The target is Mini-ribonuclease 3 from Coprobacillaceae, whose modelled chain is: MRPELINAGVLAYLGDSVLEVMVRDYLVKESELVKPNDFQKEAIKYVSASFHARFMHDMISEGFFTETEVGIYKRGRNTKGGKNESLEHMHSTGFEAIIGTLYLQKDYERLKIIFDRYKKYVSDK
The binder is a nanobody, numbered sequentially from its first residue, and it began as: QVQLVESGGGLVQPGRSLRLSCAASGYISSLEILAWYRQAPGKQRELVASILLDGYTYYADSVKGRFTISRDNGKNTVYLQMNSLKPEDTAVYYCNVIGSEYWGQGTQVTVSS

Backbone model:
């Protein structure tokens, strides 16, 4: 699959679902939570557009993402979404585009590296 | 390609302050992350501060509490207020959009007694 030929909004569409699965998998396997409602509440923190935007800003500034990944982020970020889309949602679409791209490429090792860093980022807030 | 021009550098004594300015030659999208970088002789260019349109900022550990990045959205101007300057802050300072391959000439900051 050649992700550079795929619309970045479609890559983010996929990445949204991939990230959700990764979050739920992590919470089920590694948290002390028991009640389904508690899992749902905790997962919301990880899929927040605000956390995605702040994570992207901080990690790009640290040089954590490759030049290729920053390019994908910019494509996703610049995708026209719904009306009155917030800046945070646009940045979140950029993050999700990276996730969707790496999933299509079957680069599960890089996905794990990114997700491990993101888990720490969210828990430290 | 937007051109960014740095100014405000100079020679100052340790403990003093400088304010750097960065002027854009054209439109910069509200989604871009604007940043100040520096490059000391023999070292790689490093990011020292960055800012989103909404005012969210990031600082390298070496400058936290001493440097402040700000943005004048009306003129697409970015500033770096540098307080309590140290000799290790000596470098050419550059302003850019994160991810851009184009670099201006920068502005020299020299902190020396």
């Amino acid at each position: 699959m050649r992700p550079e030929l795929i619309n970045a909004g479609v890559l983010a569409y996929l990445g949204d679902s991939v990230l959700e699965v990764m979050v739920r998998d992590y919470l089920v396997k590694e948290s002390e939570l028991v009640k389904p409602n508690d899992f749902q509440k905790e997962a919301i923190k990880y899929v927040s557009a605000s956390f995605h935007a702040r994570f992207m800003h901080d990690m790009i500034s640290e040089g954590f993402f490759t030049e290729t990944e920053v390019g994908i982020y910019k494509r996703g970020r610049n995708t026209k979404g719904g009306k009155n889309e917030s800046l945070e949602h646009m940045h979140s679409t950029g993050f999700e585009a990276i996730i969707g791209t790496l999933y299509l490429q079957k680069d599960y090792e890089r996905l794990k590296i990114i997700f491990d860093r993101y888990k720490k980022y969210v828990s430290d807030k | 390609q937007v051109q960014l021009v740095e100014s405000g550098g100079g020679l100052v004594q340790p403990g003093r302050s400088l304010r750097l300015s960065c002027a854009a030659s054209g439109y910069i999208s509200s989604l871009e992350i604007l940043a100040w970088y520096r490059q000391a002789p023999g070292k790689q260019r490093e990011l020292v501060a960055s800012i989103l349109l909404d005012g969210y900022t990031y600082y390298a550990d070496s400058v936290k509490g001493r440097f402040t990045i700000s943005r004048d959205n009306g003129k697409n101007t970015v500033y770096l207020q540098m307080n309590s300057l140290k000799p290790e802050d000596t470098a050419v300072y550059y302003c850019n959009v994160i991810g851009s391959e184009y670099w201006g000439q920068g502005t020299q900051v020299t902190v020396s007694s």
Everything said here about structure and binding was computed, not observed in an experiment.

The first variant was T57G/Y58R, two neighbouring replacements in the binder's CDR2. In the starting design, the first incumbent, Tyr58 packed against the target's Asp58, Ser61 and Glu62, while Thr57 only grazed the target's His57. The variant scored far below the incumbent, which stayed in place. No reliable placement was predicted for either new residue. Arg58 could in principle have suited the acidic target residues, so the loss of the tyrosine ring may have mattered more, but the pair was not separated.

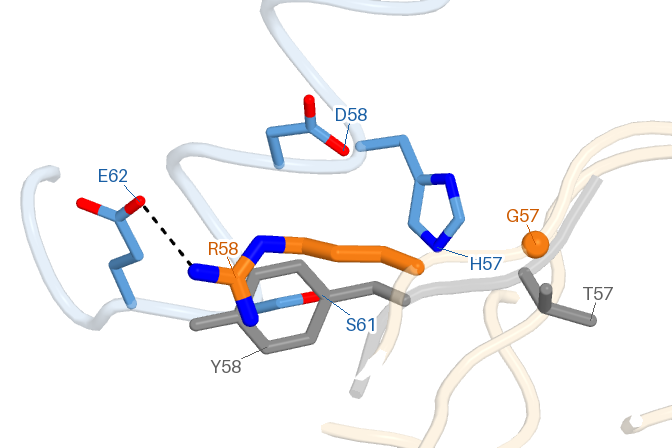
Binder replacements Y58R and T57G near the target's His57, Asp58, Ser61 and Glu62, with old side chains in gray, new ones in orange and target residues in blue. Each close-up shows one of several predicted models, with close polar atoms joined by dashes; the text counts only contacts that most of the models share.

Next came I98Q, in CDR3. The binder's Ile98 packed on the target's Ile60, and its backbone hydrogen-bonded to the target's Lys74. This single replacement was expected to hurt binding badly, and the incumbent was kept. The model did not settle on a dependable position for Gln98. A likely reason is that a polar side chain was a poor exchange for a greasy one beside the target's isoleucine.

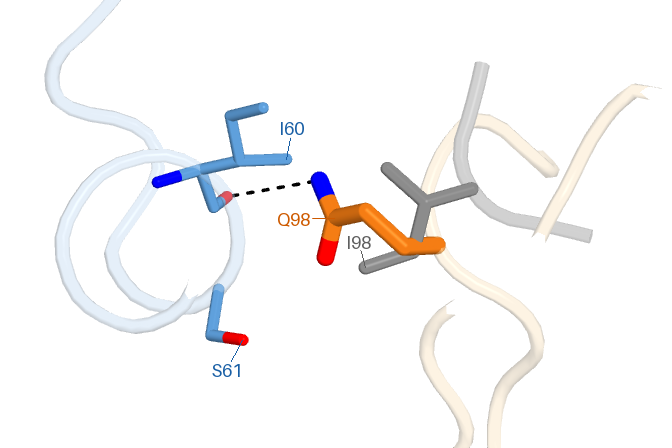
Binder replacement I98Q, with the target's Ile60 and Ser61.

The variant S50Q changed a small CDR2 residue. The binder's Ser50 hydrogen-bonded to the target's His57 and Ser61. Far below the incumbent was where this one scored, so Ser50 remained. Its interface could not be modelled with confidence. Glutamine can also hydrogen-bond, so its greater bulk is the more probable problem.

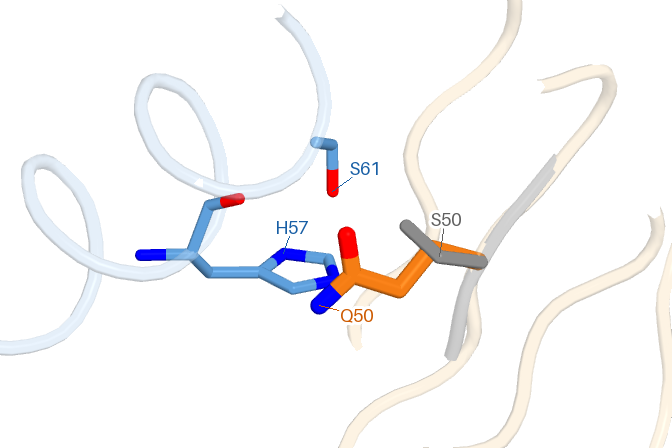
Binder replacement S50Q, laid onto the earlier design's pose, with the target's His57 and Ser61.

L31W/Y58N paired a CDR1 replacement with one in CDR2. The binder's Leu31 packed on the target's Arg77, Leu87 and Met90 and made a backbone hydrogen bond to Arg77; the binder's Tyr58 still covered the target's Asp58, Ser61 and Glu62. The variant was expected to hurt binding severely, and neither replacement was carried forward. Without a trustworthy pose, the contacts don't show which one did the damage. Trp31 added bulk and Asn58 removed a ring, and either change could have contributed.

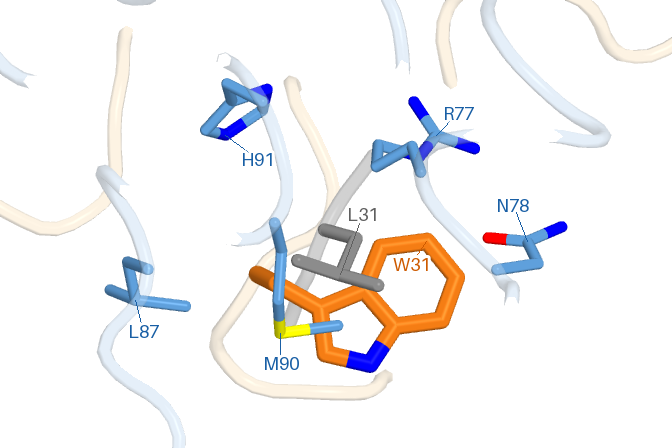
Binder replacement L31W, with the target's Arg77, Asn78, Leu87, Met90 and His91.

With Y58F/I98V, both replacements were conservative. Phe58 kept the ring of the binder's Tyr58 but not its hydroxyl, and Val98 was a slightly smaller stand-in for the binder's Ile98, which packed on the target's Ile60. The variant scored below the incumbent, a plain drop rather than a large one, and was set aside. Its new contacts were not confidently predicted. Losing a polar group next to the target's Asp58 and Glu62 may have counted against it, though the smaller residue at 98 could equally be responsible.

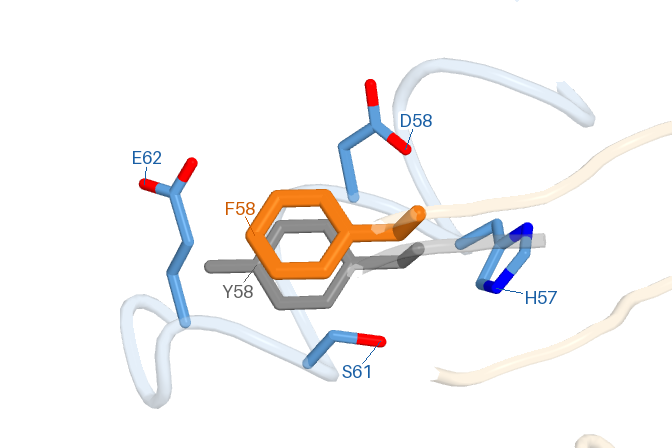
Binder replacement Y58F, with the target's His57, Asp58, Ser61 and Glu62.

I51T altered a CDR2 residue at the margin of the interface, where the binder's Ile51 made only slight contact with the target's His57. The variant scored level with the incumbent, and Ile51 was retained. Thr51 had the same slight contact with His57. With so little touching the target before or after, a small predicted effect is unsurprising.

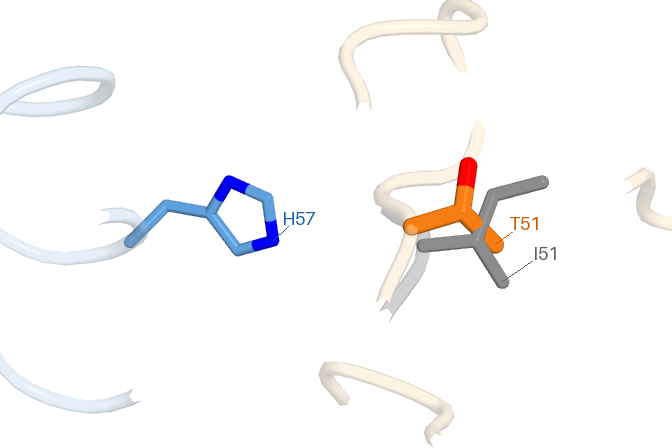
Binder replacement I51T, with the target's His57.

Y56N/Y58H changed two CDR2 tyrosines together. The binder's Tyr56 packed on the target's Arg54, His57 and Asp58 and hydrogen-bonded to Asp58, while the binder's Tyr58 lay over Asp58, Ser61 and Glu62. A steep predicted loss followed, and both tyrosines stayed. No firm contacts could be assigned to the new pair. Asn56 gave up a large aromatic surface, which may explain much of the fall, but this variant alone could not clear His58 of blame.

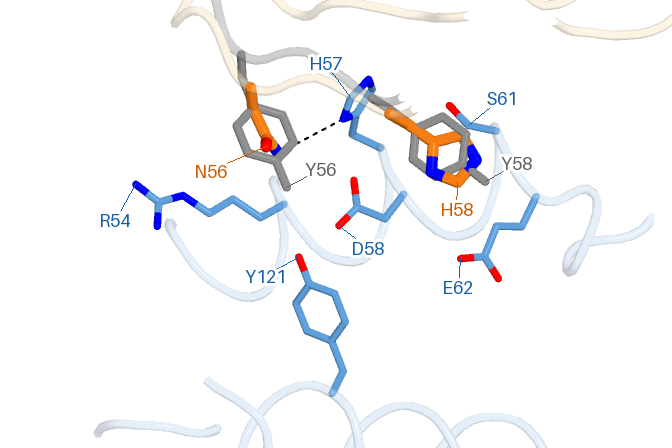
Binder replacements Y56N and Y58H, with the target's Arg54, His57, Asp58, Ser61, Glu62 and Tyr121.

In Y58E/I98Y, the binder's Tyr58 gave way to an acid and its Ile98 to a larger, more polar aromatic. The old residues covered the target's Asp58, Ser61 and Glu62 on one side and Ile60 on the other. The variant scored far below the incumbent and was not adopted. Its predicted pose was too uncertain to read. Glu58 would have brought negative charge towards two acidic target residues, a plausible source of repulsion, although Tyr98 may have added to the trouble.

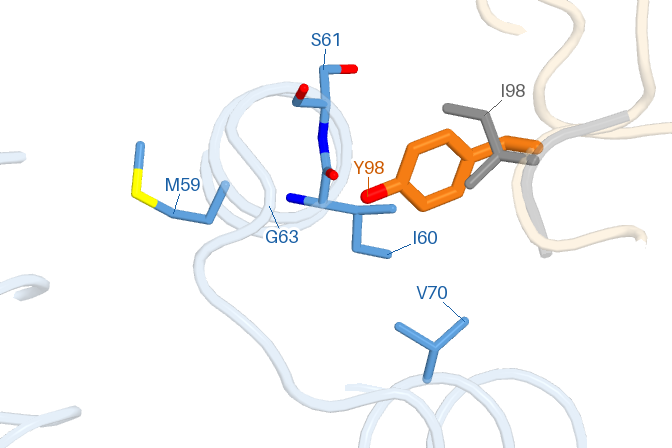
Binder replacement I98Y, laid onto the earlier design's pose, with the target's Met59, Ile60, Ser61, Gly63 and Val70.

I33S/I51S put serine at two isoleucine positions, one in CDR1 and one in CDR2. The binder's Ile33 packed on the target's His57, and its Ile51 touched the same histidine lightly. This variant was expected to hurt binding greatly, leaving the incumbent unchanged. Neither serine was placed with confidence. Since I51T had made little difference, the loss of greasy surface at position 33 is the likelier cause, though serine at 51 was never tested alone.

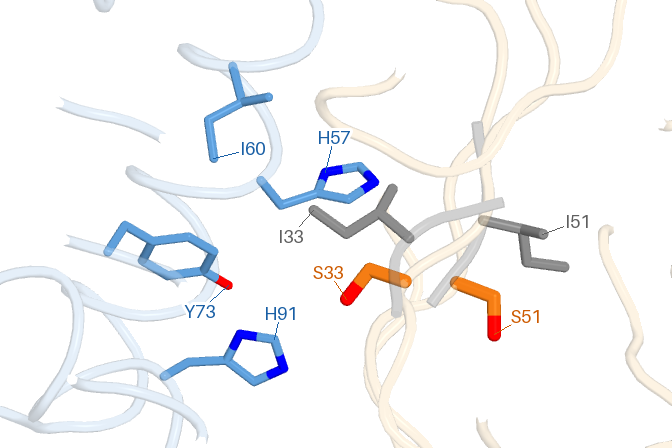
Binder replacements I33S and I51S, with the target's His57, Ile60, Tyr73 and His91.

L52V trimmed a CDR2 side chain slightly. The binder's Leu52 packed on the target's His57. The variant scored above the incumbent and replaced it, so Val52 was carried forward. Val52 still packed on His57, and the listed contacts don't explain the predicted gain. A slightly smaller side chain may simply have fitted better there.

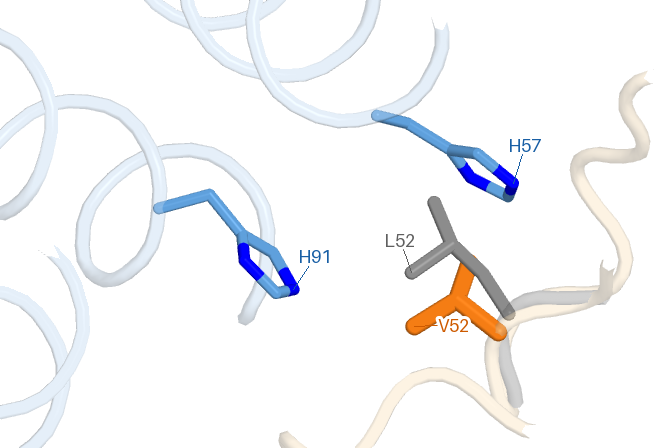
Binder replacement L52V, with the target's His57 and His91.

S50Y/Y58S was built on the Val52 design. It placed a large aromatic where the binder's Ser50 hydrogen-bonded to the target's His57 and Ser61, and a small residue where the binder's Tyr58 packed on Asp58, Ser61 and Glu62. It scored far below the incumbent, and neither replacement was kept. The model offered no dependable view of the altered contacts. Size probably worked against both sites, too much at 50 and too little at 58, but their shares can't be divided.

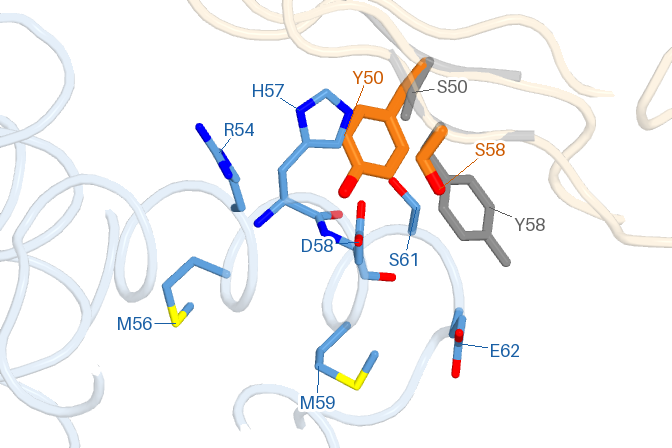
Binder replacements S50Y and Y58S, laid onto the earlier design's pose, with the target's Arg54, Met56, His57, Asp58, Met59, Ser61 and Glu62.

Y58D tested an acid at position 58 without any partner. The binder's Tyr58 was still packing on the target's Asp58, Ser61 and Glu62. Binding was expected to suffer heavily, and the tyrosine remained. Asp58 of the binder had no confidently predicted contacts. Here the effect belonged to one replacement, and like-charge repulsion from the target's Asp58 and Glu62 is a reasonable explanation, along with the lost ring.

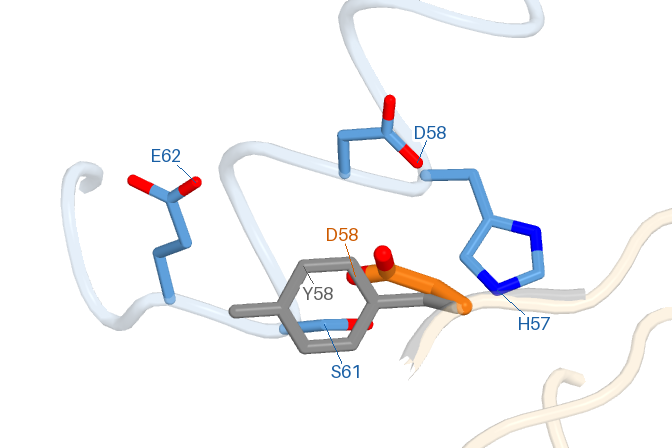
Binder replacement Y58D, laid onto the earlier design's pose, with the target's His57, Asp58, Ser61 and Glu62.

V52Q/Y58H changed two CDR2 residues. The binder's Val52 packed on the target's His57, and its Tyr58 on Asp58, Ser61 and Glu62. The variant scored above the incumbent, and both replacements were carried forward. In the model, Gln52 kept the packing on His57 and added a hydrogen bond to it; His58 packed on Asp58 and Glu62 and hydrogen-bonded to both. The binder's Ile98 also gained packing on the target's Ser61. Added polar contacts probably helped, but the contribution of each replacement is unknown.

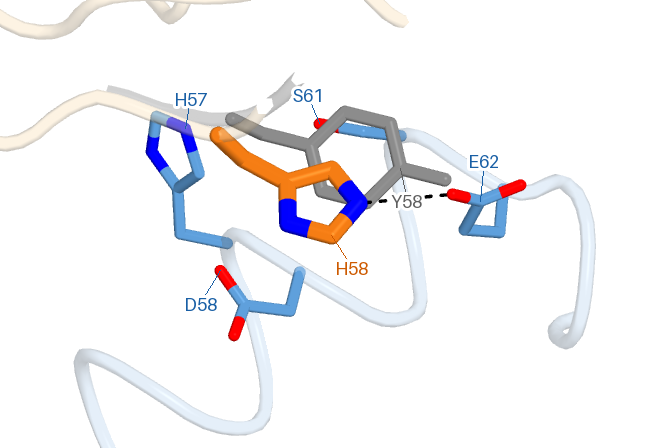
Binder replacement Y58H, with the target's His57, Asp58, Ser61 and Glu62.

S30N/Y56W combined a CDR1 residue at the edge of the interface with a central CDR2 aromatic. The binder's Ser30 brushed the target's Leu87, while its Tyr56 packed on Arg54, His57 and Asp58 and hydrogen-bonded to Asp58. The variant scored below the incumbent, by a plain margin, and was dropped. Asn30 behaved much like Ser30. Trp56 kept the hydrogen bond but no longer packed on Asp58, and the binder's His58 lost its hydrogen bond to the target's Glu62. The bulkier ring may have disturbed its surroundings.

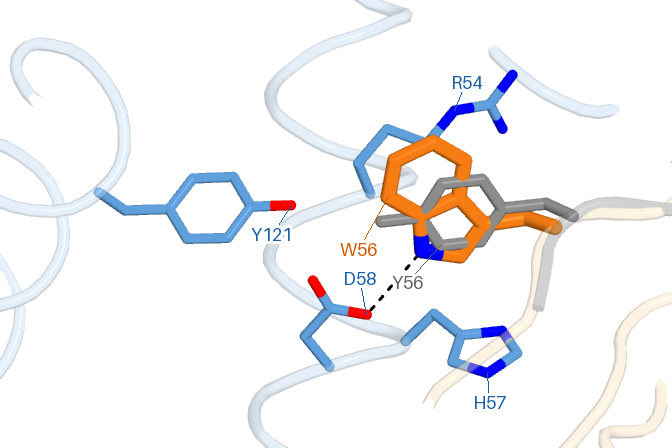
Binder replacement Y56W, with the target's Arg54, His57, Asp58 and Tyr121.

Y56E/T57S kept the focus on CDR2. The binder's Tyr56 had the contacts just described with the target's Arg54, His57 and Asp58, and its Thr57 made slight contact with His57. The variant was expected to hurt binding strongly, so the incumbent held. No credible new interface emerged. Glu56 both removed the ring and set a negative charge near the target's Asp58, which makes it the more likely culprit of the two.

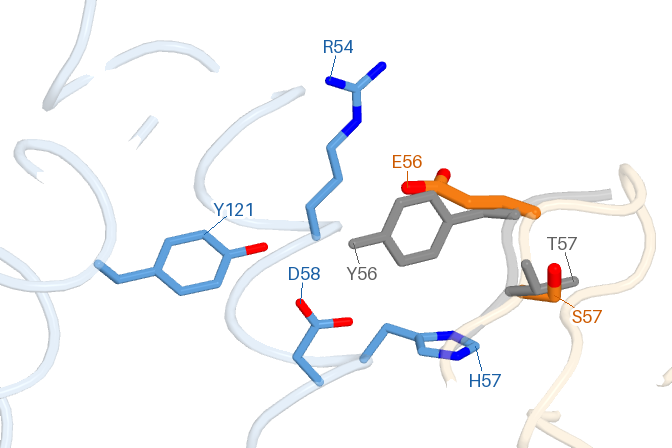
Binder replacements Y56E and T57S, laid onto the earlier design's pose, with the target's Arg54, His57, Asp58 and Tyr121.

Y56S/I98F shrank one contact residue and enlarged another. The binder's Tyr56 still packed on Arg54, His57 and Asp58 of the target, and its Ile98 packed on Ile60 and Ser61 while its backbone hydrogen-bonded to Lys74. The variant scored far below the incumbent and went no further. Its new contacts could not be trusted. Losing the ring at 56 was probably costly; whether Phe98 was too large for its site remains open.

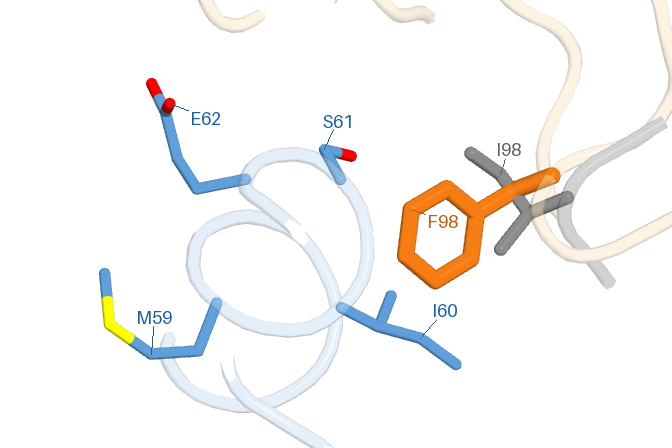
Binder replacement I98F, laid onto the earlier design's pose, with the target's Met59, Ile60, Ser61 and Glu62.

S30G/E101V touched the edges of the interface. The binder's Ser30 grazed the target's Leu87, and its Glu101, in CDR3, sat near the target's Glu67, a residue of the same charge. The variant scored above the incumbent, and both replacements were carried forward. Neither Gly30 nor Val101 made a steady contact with the target, though the binder's Leu31 gained packing on the target's Asn78. Relief of the repulsion at Glu67 is a plausible reason, but Gly30 could have contributed.

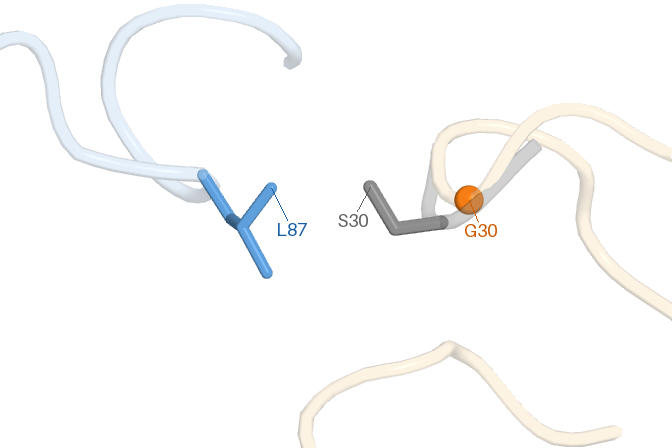
Binder replacement S30G, with the target's Leu87.

Y56H/H58E returned to the CDR2 pair. The binder's Tyr56 kept its packing and its hydrogen bond to the target's Asp58; the binder's His58 packed on Asp58, Ser61 and Glu62 and hydrogen-bonded to both acids. A large drop was predicted, and neither replacement was accepted. The new contacts were not resolved with confidence. Glu58 again set like charges against each other, a probable penalty, while the smaller ring of His56 may also have cost something.

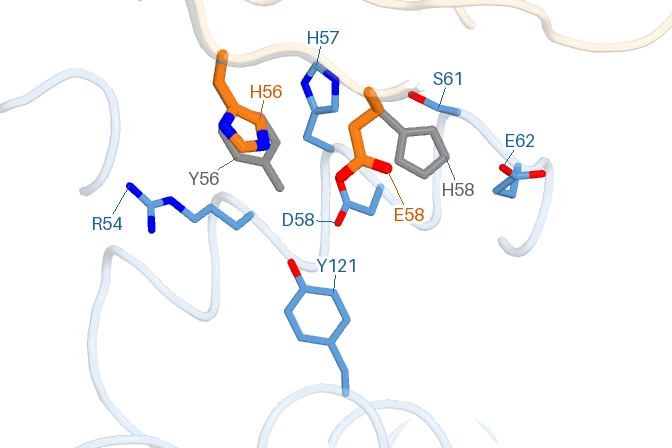
Binder replacements H58E and Y56H, laid onto the earlier design's pose, with the target's Arg54, His57, Asp58, Ser61, Glu62 and Tyr121.

Y56L tested a greasy, non-aromatic side chain at position 56 by itself. The binder's Tyr56 packed on the target's Arg54, His57 and Asp58 and hydrogen-bonded to Asp58. The variant scored far below the incumbent, and Tyr56 stayed. Leu56 packed on Ala53, Arg54 and His57, but its contacts with Asp58 were gone. The binder's Ile33 gained packing on the target's Ile60, while its Leu31 lost Asn78. Leucine cannot replace tyrosine's polar hydroxyl, which probably explains part of the loss.

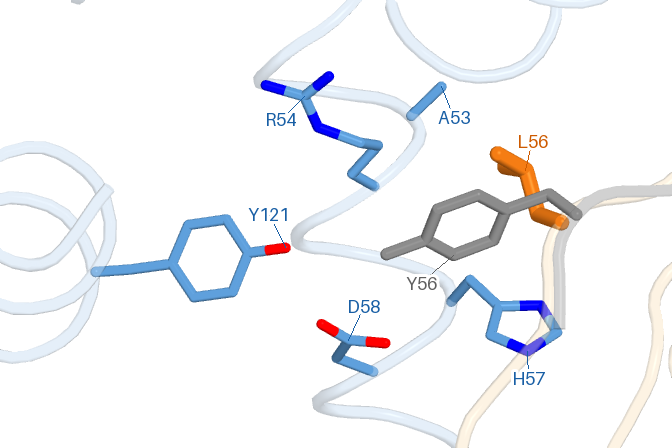
Binder replacement Y56L, with the target's Ala53, Arg54, His57, Asp58 and Tyr121.

The best design overall was therefore the S30G/E101V variant, which also carried Gln52 and His58. It scored far above the starting design, and its interface was predicted with moderate confidence. Its sequence is: QVQLVESGGGLVQPGRSLRLSCAASGYISGLEILAWYRQAPGKQRELVASIQLDGYTHYADSVKGRFTISRDNGKNTVYLQMNSLKPEDTAVYYCNVIGSVYWGQGTQVTVSS

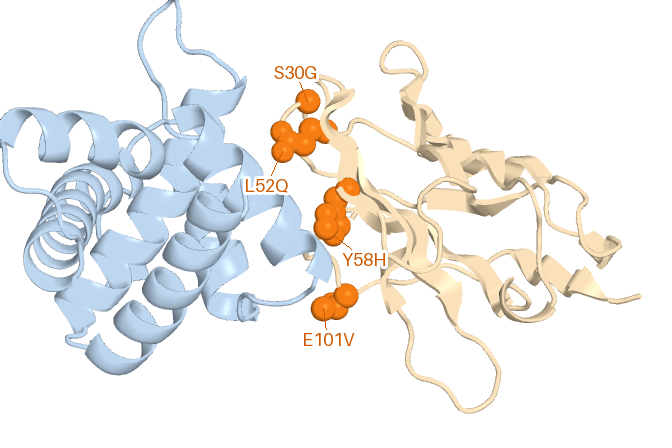
The whole final complex, with the target in pale blue, the binder in pale orange and the side chains that differ from the start as orange spheres.

The predictions favor a binder that covers the target's helical surface around His57, Asp58 and Glu62 with side chains that are both aromatic and polar. At position 56, tyrosine outscored every alternative tried; leucine failed alone, and even tryptophan, tested with S30N, fell short. At 58, tyrosine served well and histidine was part of an improvement, while acids are best avoided beside the target's Asp58 and Glu62. Position 50 appears to need a small polar residue, since Gln50 alone lost heavily. Position 52 tolerated change: valine improved on leucine, and glutamine, introduced with His58, came to hydrogen-bond with the target's His57 and His91.

Position 98 favors isoleucine against the target's Ile60. Glutamine was clearly unfavorable there, while the verdicts on valine, tyrosine and phenylalanine are clouded by their partners. Greasy residues at 31 and 33 also look worth keeping, on weaker evidence, because neither was changed alone. The binder's Glu32, which forms a salt bridge with the target's Lys74 and Arg77, was never varied, so its importance is only inferred. Near the target's Glu67, the predictions lean towards avoiding another negative charge, though E101V was tested only alongside S30G.